# Side-chain replacements in a minibinder against an archaeal transcriptional regulator

The target was a transcriptional regulator from Archaea, or possibly one domain of it.

Target sequence: MPKEGFRSITVSEDVYDRFNNDYLKSKSDLAIRGVRSLSGYISYMLEERMREDEALSLHAPMMKKVSVDDGRVVLLDNTINRIAEVVVKDGELHCQLCEEDDCLHVGFAYALPEVNAILSAHITGEQA

Starting binder sequence: MSLEEEFQAFMLKQIKELSEFFKRKKISKKDSERILQKAFRAFARARREVRRIVRARAAAKKAQ

Here is the predicted structure of the unmutated complex.
Amino acid sequence: MPKEGFRSITVSEDVYDRFNNDYLKSKSDLAIRGVRSLSGYISYMLEERMREDEALSLHAPMMKKVSVDDGRVVLLDNTINRIAEVVVKDGELHCQLCEEDDCLHVGFAYALPEVNAILSAHITGEQA
Amino acid sequence: MSLEEEFQAFMLKQIKELSEFFKRKKISKKDSERILQKAFRAFARARREVRRIVRARAAAKKAQ
């Protein structure tokens, strides 16, 4: 039985190892933020992801994040009922719907924290 | 605090986090400044759109 206020989940060994490696790479920075264990890191990431999803809905209710993957952010623009695909082009974001680098869809995409890793990977050549 | 102001605060937080992430990844100052400047310009346009939508909704309610 887990401790009061806690629950357990089962994940694959591959998932566990990937999160543990990420934790170890960032351990000193995470310790400054009060995160000092792998389980604490996972909890922090899950809470942050839920907070990030909620924040977009609260601050830009006209936009819905449909998906984010390596090199592509897909948004539903509820004001025009269209899908805006924002891709990485030359290390920067580009909206394929508007055919612009600085439209409102690109702006909303930069508001997504997942974009930090995507842009960094494309600038440095590091892949997930 | 208005929706526009909340959105601006949210976006500025994301720009700061992007800048700090680039520093941790040792991205060159030139590349970091180029990307952050483009991100900031795109944020400004998104903020103006949020302002326009908020104003349009307020005008529509006043006309009822």

All structures and binding changes described here were computational predictions, not experimental observations.

1. The first design changed binder alanine 46, which lay in the second helix against target Leu104 and Phe108, to leucine. Once this replacement was made, the predicted interaction was strengthened, and the design became the running best, the base for further replacements. Leu46 kept both partners and probably filled the hydrophobic space beside them more fully. Elsewhere, binder Lys13 gained a salt bridge to target Glu52.

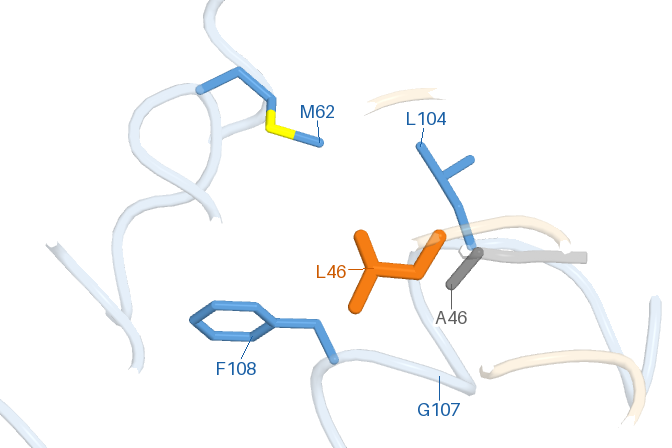
Binder alanine 46 (gray) to leucine (orange), with target Met62, Leu104, Gly107 and Phe108 in blue. Here and below, any dashes link polar atoms that lie close in one sampled model; a bond that most other predictions lack is treated as absent in the text.

2. This design changed binder arginine 24 to histidine and lysine 25 to serine. The arginine had only grazed target Asn116, and the lysine Ser120, Ile123 and Thr124. The pair was a predicted loss for binding and was dropped. His24 made no lasting contact and Ser25 merely brushed target Thr124, but such faint contacts did little to explain the loss.

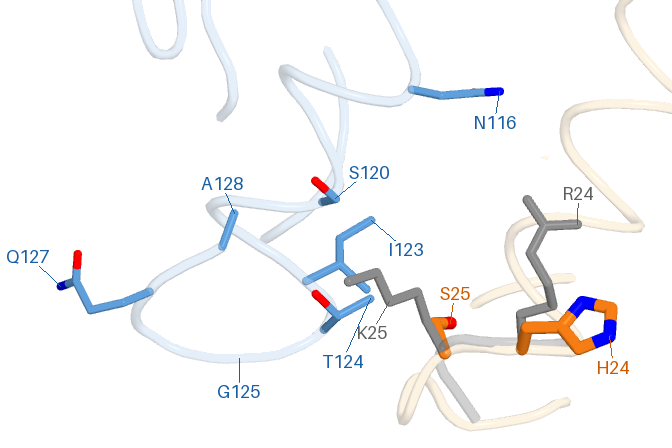
Arginine 24 to histidine and lysine 25 to serine, near target Asn116, Ser120, Ile123 and Thr124.

3. Binder leucine 46, resting on target Leu104 and Phe108, was changed to valine. After this replacement, the predicted affinity was far lower, so leucine stayed. The binder could not be placed reliably on the target; the shorter, β-branched valine may have lacked reach and suited the helix less well.

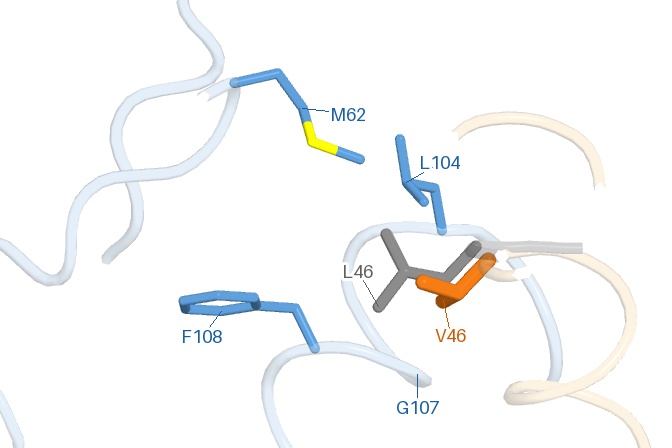
Leucine 46 to valine, near target Leu104, Gly107 and Phe108.

4. Binder glutamate 49, which lay against target Met62 and Leu104, was changed to phenylalanine. Relative to the running best, this was predicted to be highly detrimental to binding, and it was discarded. No dependable structure emerged. Despite the hydrophobic neighbours, a rigid ring may not have fitted where the flexible glutamate had.

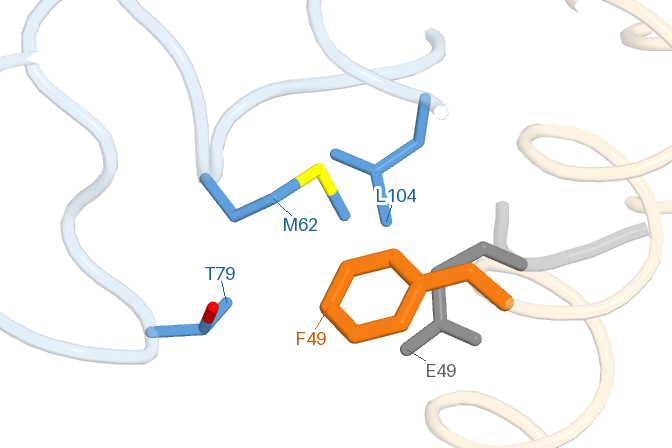
Glutamate 49 to phenylalanine, near target Met62, Thr79 and Leu104.

5. Binder glutamine 14 was changed to lysine and leucine 46 to isoleucine. The former had touched target Ala111, the latter Leu104 and Phe108. Once both were replaced, the modelled interaction was severely undermined, and neither change was kept. The binding geometry was uncertain. Branching near the backbone might have hurt, as suspected for valine, but the new charge could equally have been responsible.

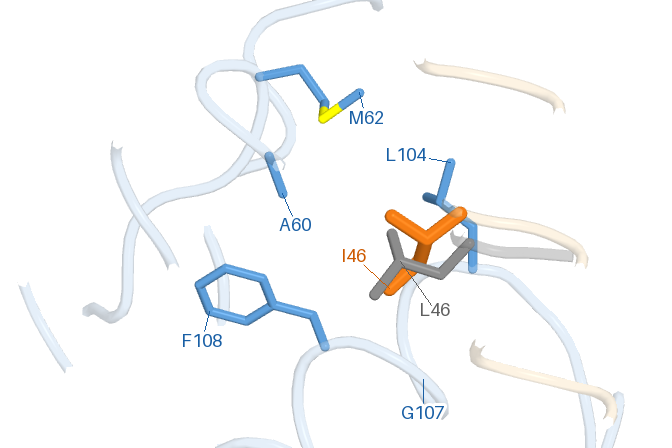
Leucine 46 to isoleucine, near target Met62, Leu104 and Phe108.

6. Binder isoleucine 27, in the loop against target Ile123, was changed to tyrosine, and isoleucine 35, against target Glu92, to leucine. The pair was computed to be roughly binding-neutral and was not adopted. Both positions kept their partners, which probably explained the similar result, although Tyr27 added a hydrogen bond to the backbone of target Gly91.

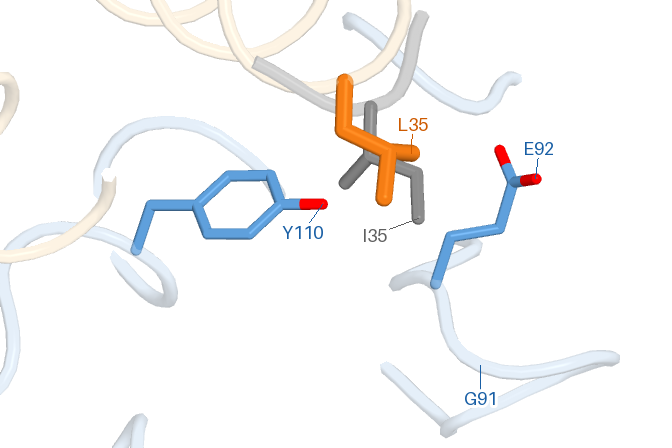
Isoleucine 35 to leucine, near target Gly91, Glu92 and Tyr110.

7. Binder valine 50, nestled against target His59, Ala60 and Met62, was changed to tyrosine. The expected affinity was then lower, and valine was retained. Tyr50 lay on target Pro61 and Met62, having left His59 and Ala60, which suggested that the ring was too large for the valine's niche.

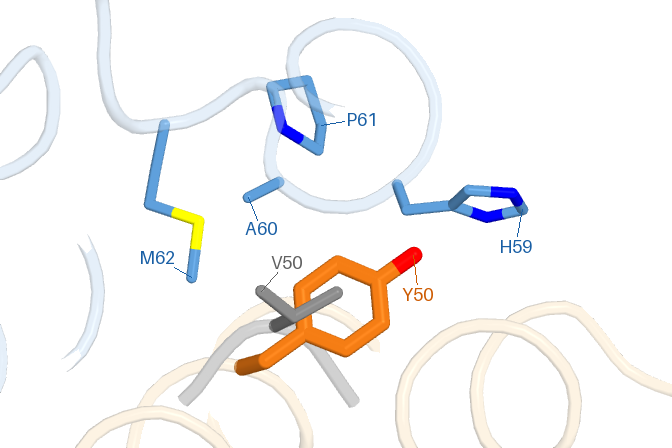
Valine 50 to tyrosine, near target His59, Ala60, Pro61 and Met62.

8. Binder leucine 46, in contact with target Leu104 and Phe108, was changed to tyrosine. This was likely to be strongly detrimental to binding relative to the running best, which stood. No trustworthy arrangement of the complex was found, perhaps because the site could not easily house a bulky ring with a polar tip.

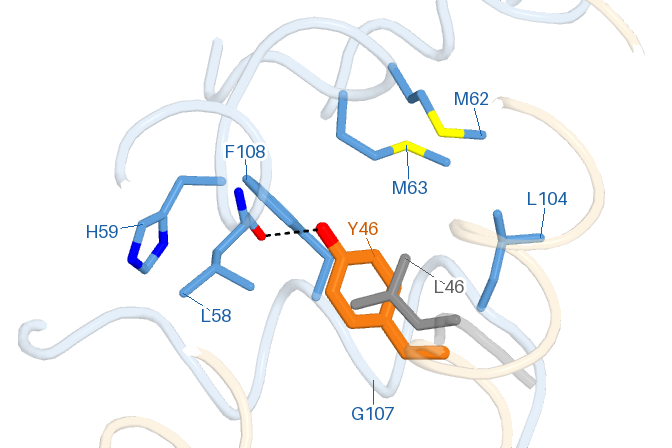
Leucine 46 to tyrosine, near target His59, Met62, Leu104 and Phe108.

9. Binder leucine 18, which touched target Tyr110 from the first helix, was changed to methionine. Once this was done, the predicted interaction was greatly strengthened, giving a new running best. Met18 held Tyr110 and also reached target Asn116, while binder Phe21 gained contact with target Ala117. The longer, unbranched chain plausibly followed this surface better.

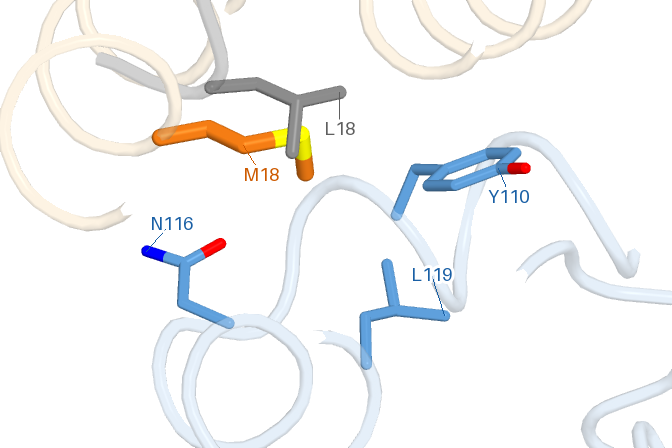
Leucine 18 to methionine, near target Tyr110, Asn116 and Leu119.

10. Binder lysine 25 was changed to tyrosine and leucine 46 to tryptophan. The lysine had touched target Ser120, close to the like-charged Arg18, and the leucine target Leu104, Gly107 and Phe108. The combination was a large predicted loss for binding and was rejected. The complex could not be modelled with confidence. Crowding by tryptophan was a plausible cause, though its effect was not isolated.

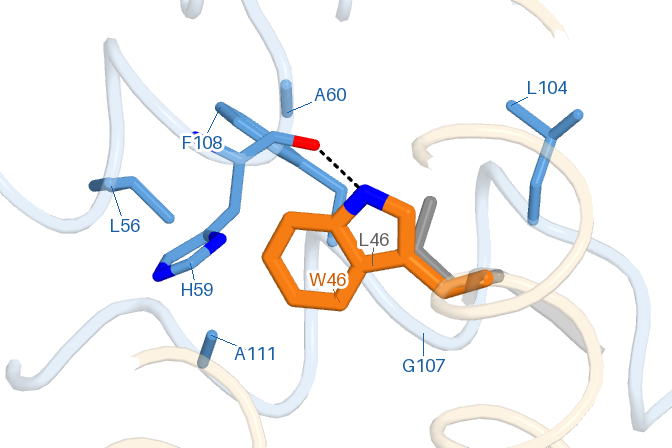
Leucine 46 to tryptophan, near target Leu56, Leu104, Gly107 and Phe108.

11. Binder isoleucine 53, lying on target Met62 and Thr79, was changed to asparagine. After the replacement, the computed affinity was lower, so isoleucine remained. Asn53 kept only Met62, and its polar amide was probably a poorer match for that nonpolar side chain.

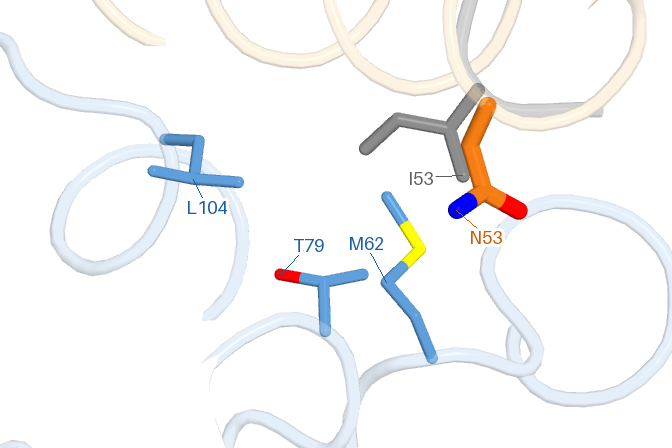
Isoleucine 53 to asparagine, near target Met62, Thr79 and Leu104.

12. Binder leucine 46, seated on target Leu104, Gly107 and Phe108, was again changed to tyrosine, now with Met18 in the binder. Against the running best, this was expected to be very detrimental to binding, and it was set aside. The binder's placement was again unresolved, consistent with a poor fit for the ring in either background.

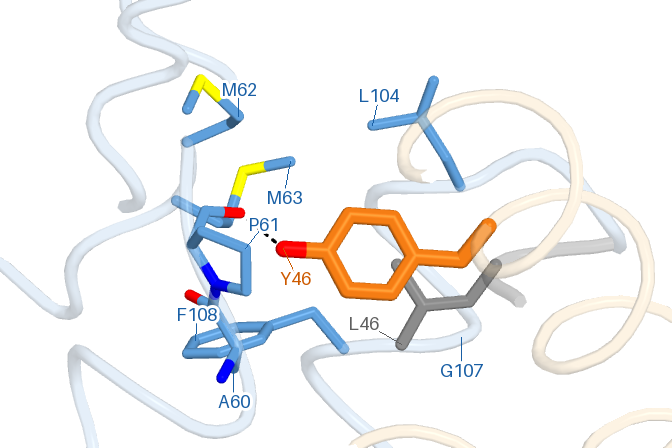
Leucine 46 to tyrosine, near target Ala60, Met62, Leu104 and Phe108.

13. Binder glutamate 6, which only skimmed target His59, was changed to asparagine. With this replacement made, the predicted interaction was undermined, and glutamate was kept. Asn6 touched His59 just as lightly, so the local contacts offered no explanation, although the distant binder Arg45 lost its hydrogen bond to the backbone of target Asp102.

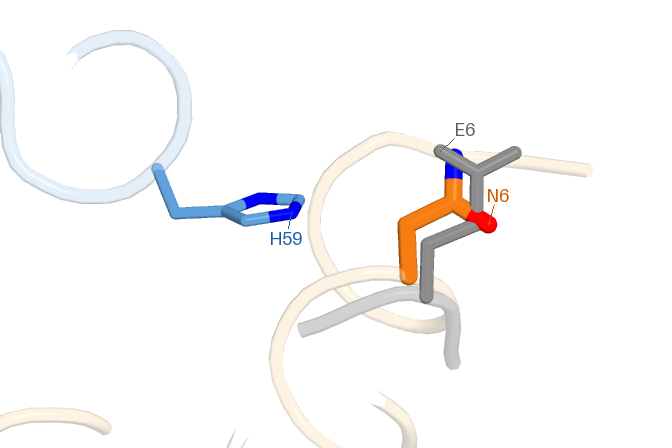
Glutamate 6 to asparagine, near target His59.

14. Binder alanine 42, against target Val106 and Tyr110, was changed to asparagine, and isoleucine 53, against target Met62 and Thr79, to threonine. Together they were a heavy loss for modelled binding and were abandoned. Asn42 traded Val106 for target Gly107, and Thr53 no longer reached Thr79. Both put polar groups on largely nonpolar surfaces, so either could have contributed.

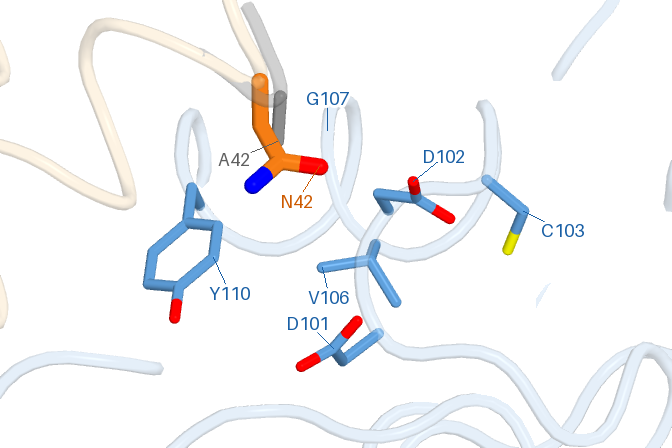
Alanine 42 to asparagine, near target Asp102, Val106, Gly107 and Tyr110.

15. Binder phenylalanine 10 was changed to leucine and leucine 46 to alanine. The ring had covered target Glu52, Ala55 and Leu56, while Leu46 met target Leu104, Gly107 and Phe108. Afterwards, the predicted affinity was much lower, and the running best stood. Leu10 had no stable partner and Ala46 only brushed Leu104 and Gly107, suggesting that both were too small.

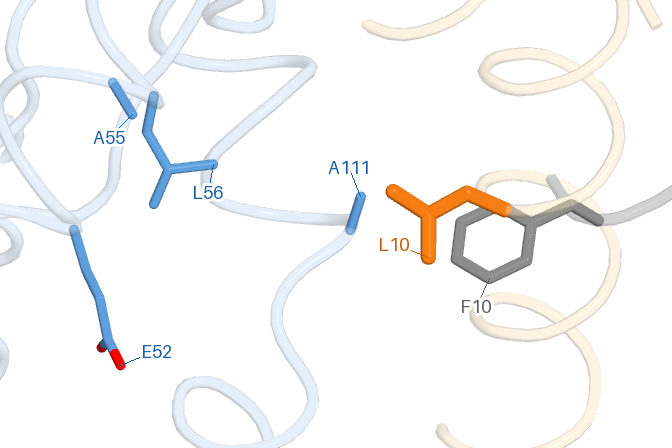
Phenylalanine 10 to leucine, near target Glu52, Ala55, Leu56 and Ala111.

16. Binder leucine 3, which leaned on target His59, was changed to alanine, and isoleucine 15, which had no persistent target contact, to glycine. The pair was likely to be beneficial for binding relative to the running best, and both were carried forward. Ala3 scarcely reached His59, Gly15 remained without a partner, and binder Phe10 gained contact with His59. Trimming residue 3 may have made room for that ring, but neither replacement was tested alone.

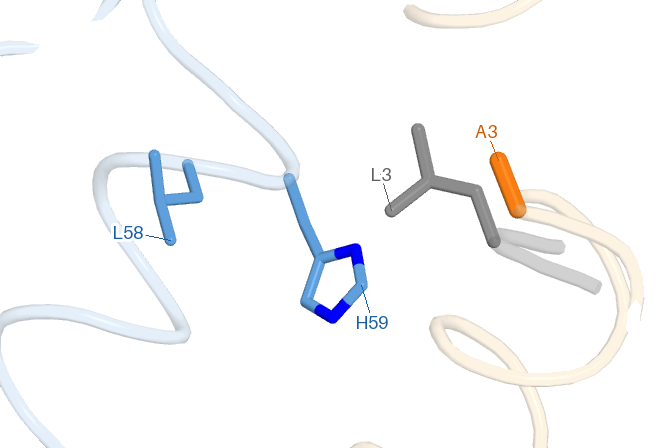
Leucine 3 to alanine, near target Leu58 and His59.

17. Binder leucine 46, still against target Leu104, Gly107 and Phe108, was changed to alanine on its own. Once it was shortened, the computed interaction was sharply undermined, so leucine was retained. Ala46 touched only Leu104, supporting the inference that this site needed filling.

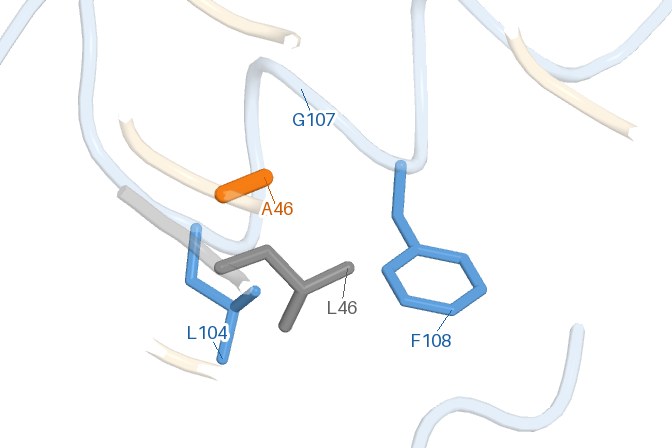
Leucine 46 to alanine, near target Leu104, Gly107 and Phe108.

18. Binder phenylalanine 10 was changed to tyrosine and leucine 46 to tryptophan. The former had contacted target Glu52, Ala55, Leu56 and His59, the latter Leu104, Gly107 and Phe108. The pair was a major predicted loss for binding and was not kept. Tyr10 left Ala55 and His59 and hydrogen-bonded to the backbone of target Ala111, while Trp46 added target Leu56, Ala60 and Ala111. These wider contacts may have reflected crowding, though the two effects could not be separated.

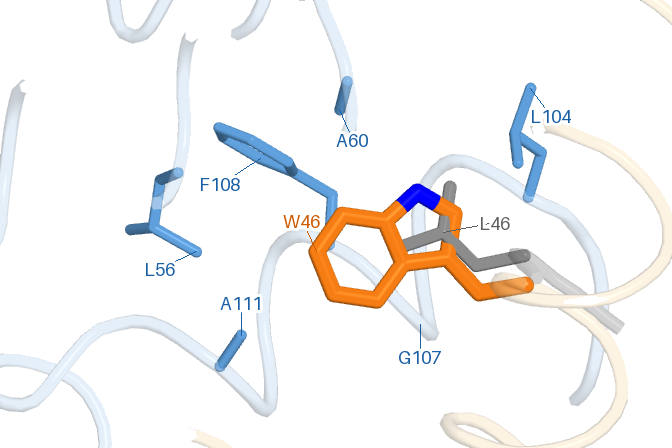
Leucine 46 to tryptophan, near target Leu56, Ala60, Leu104, Phe108 and Ala111.

The best overall was design 16, which combined leucine 3 to alanine, isoleucine 15 to glycine, leucine 18 to methionine and alanine 46 to leucine. It was predicted to bind far better than the starting binder, with a confidently modelled interface.

Final binder sequence: MSAEEEFQAFMLKQGKEMSEFFKRKKISKKDSERILQKAFRAFARLRREVRRIVRARAAAKKAQ

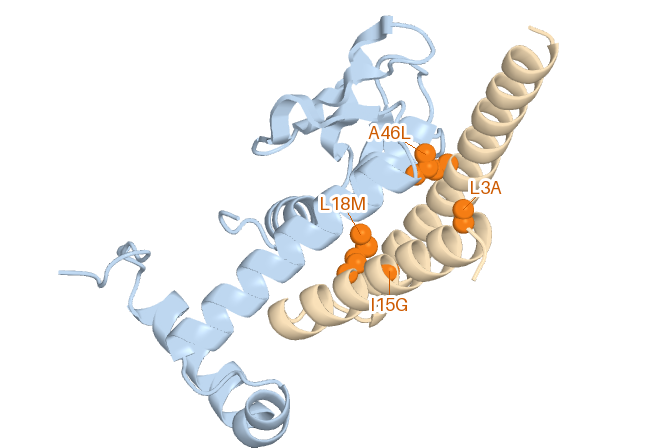
The final complex, with the target pale blue, the binder pale orange and side chains that differ from the start as orange spheres.

The predictions favoured a hydrophobic binder face with closely matched side-chain sizes. On the second helix, this meant leucine at 46 against target Leu104, Gly107 and Phe108, a compact valine at 50 and a nonpolar isoleucine at 53 beside target Met62, and possibly a small residue at 42. On the first, it meant a flexible methionine at 18 near target Asn116, small residues at 3 and 15 taken together, and probably phenylalanine at 10 over target Ala55, Leu56 and His59. Binder Phe21 and Phe43 added packing, while Arg34, Lys38, Arg41 and Arg45 formed salt bridges to the target's acidic Glu92, Glu100 and Asp102, although none of these was varied.

The predictions disfavoured alanine, valine or tyrosine at binder position 46, phenylalanine at 49, tyrosine at 50, and asparagine at 6 or 53. Isoleucine or tryptophan at 46, and substitutes at 10, 14, 24, 25 and 42, fared poorly too, but were tried only in combination with other replacements.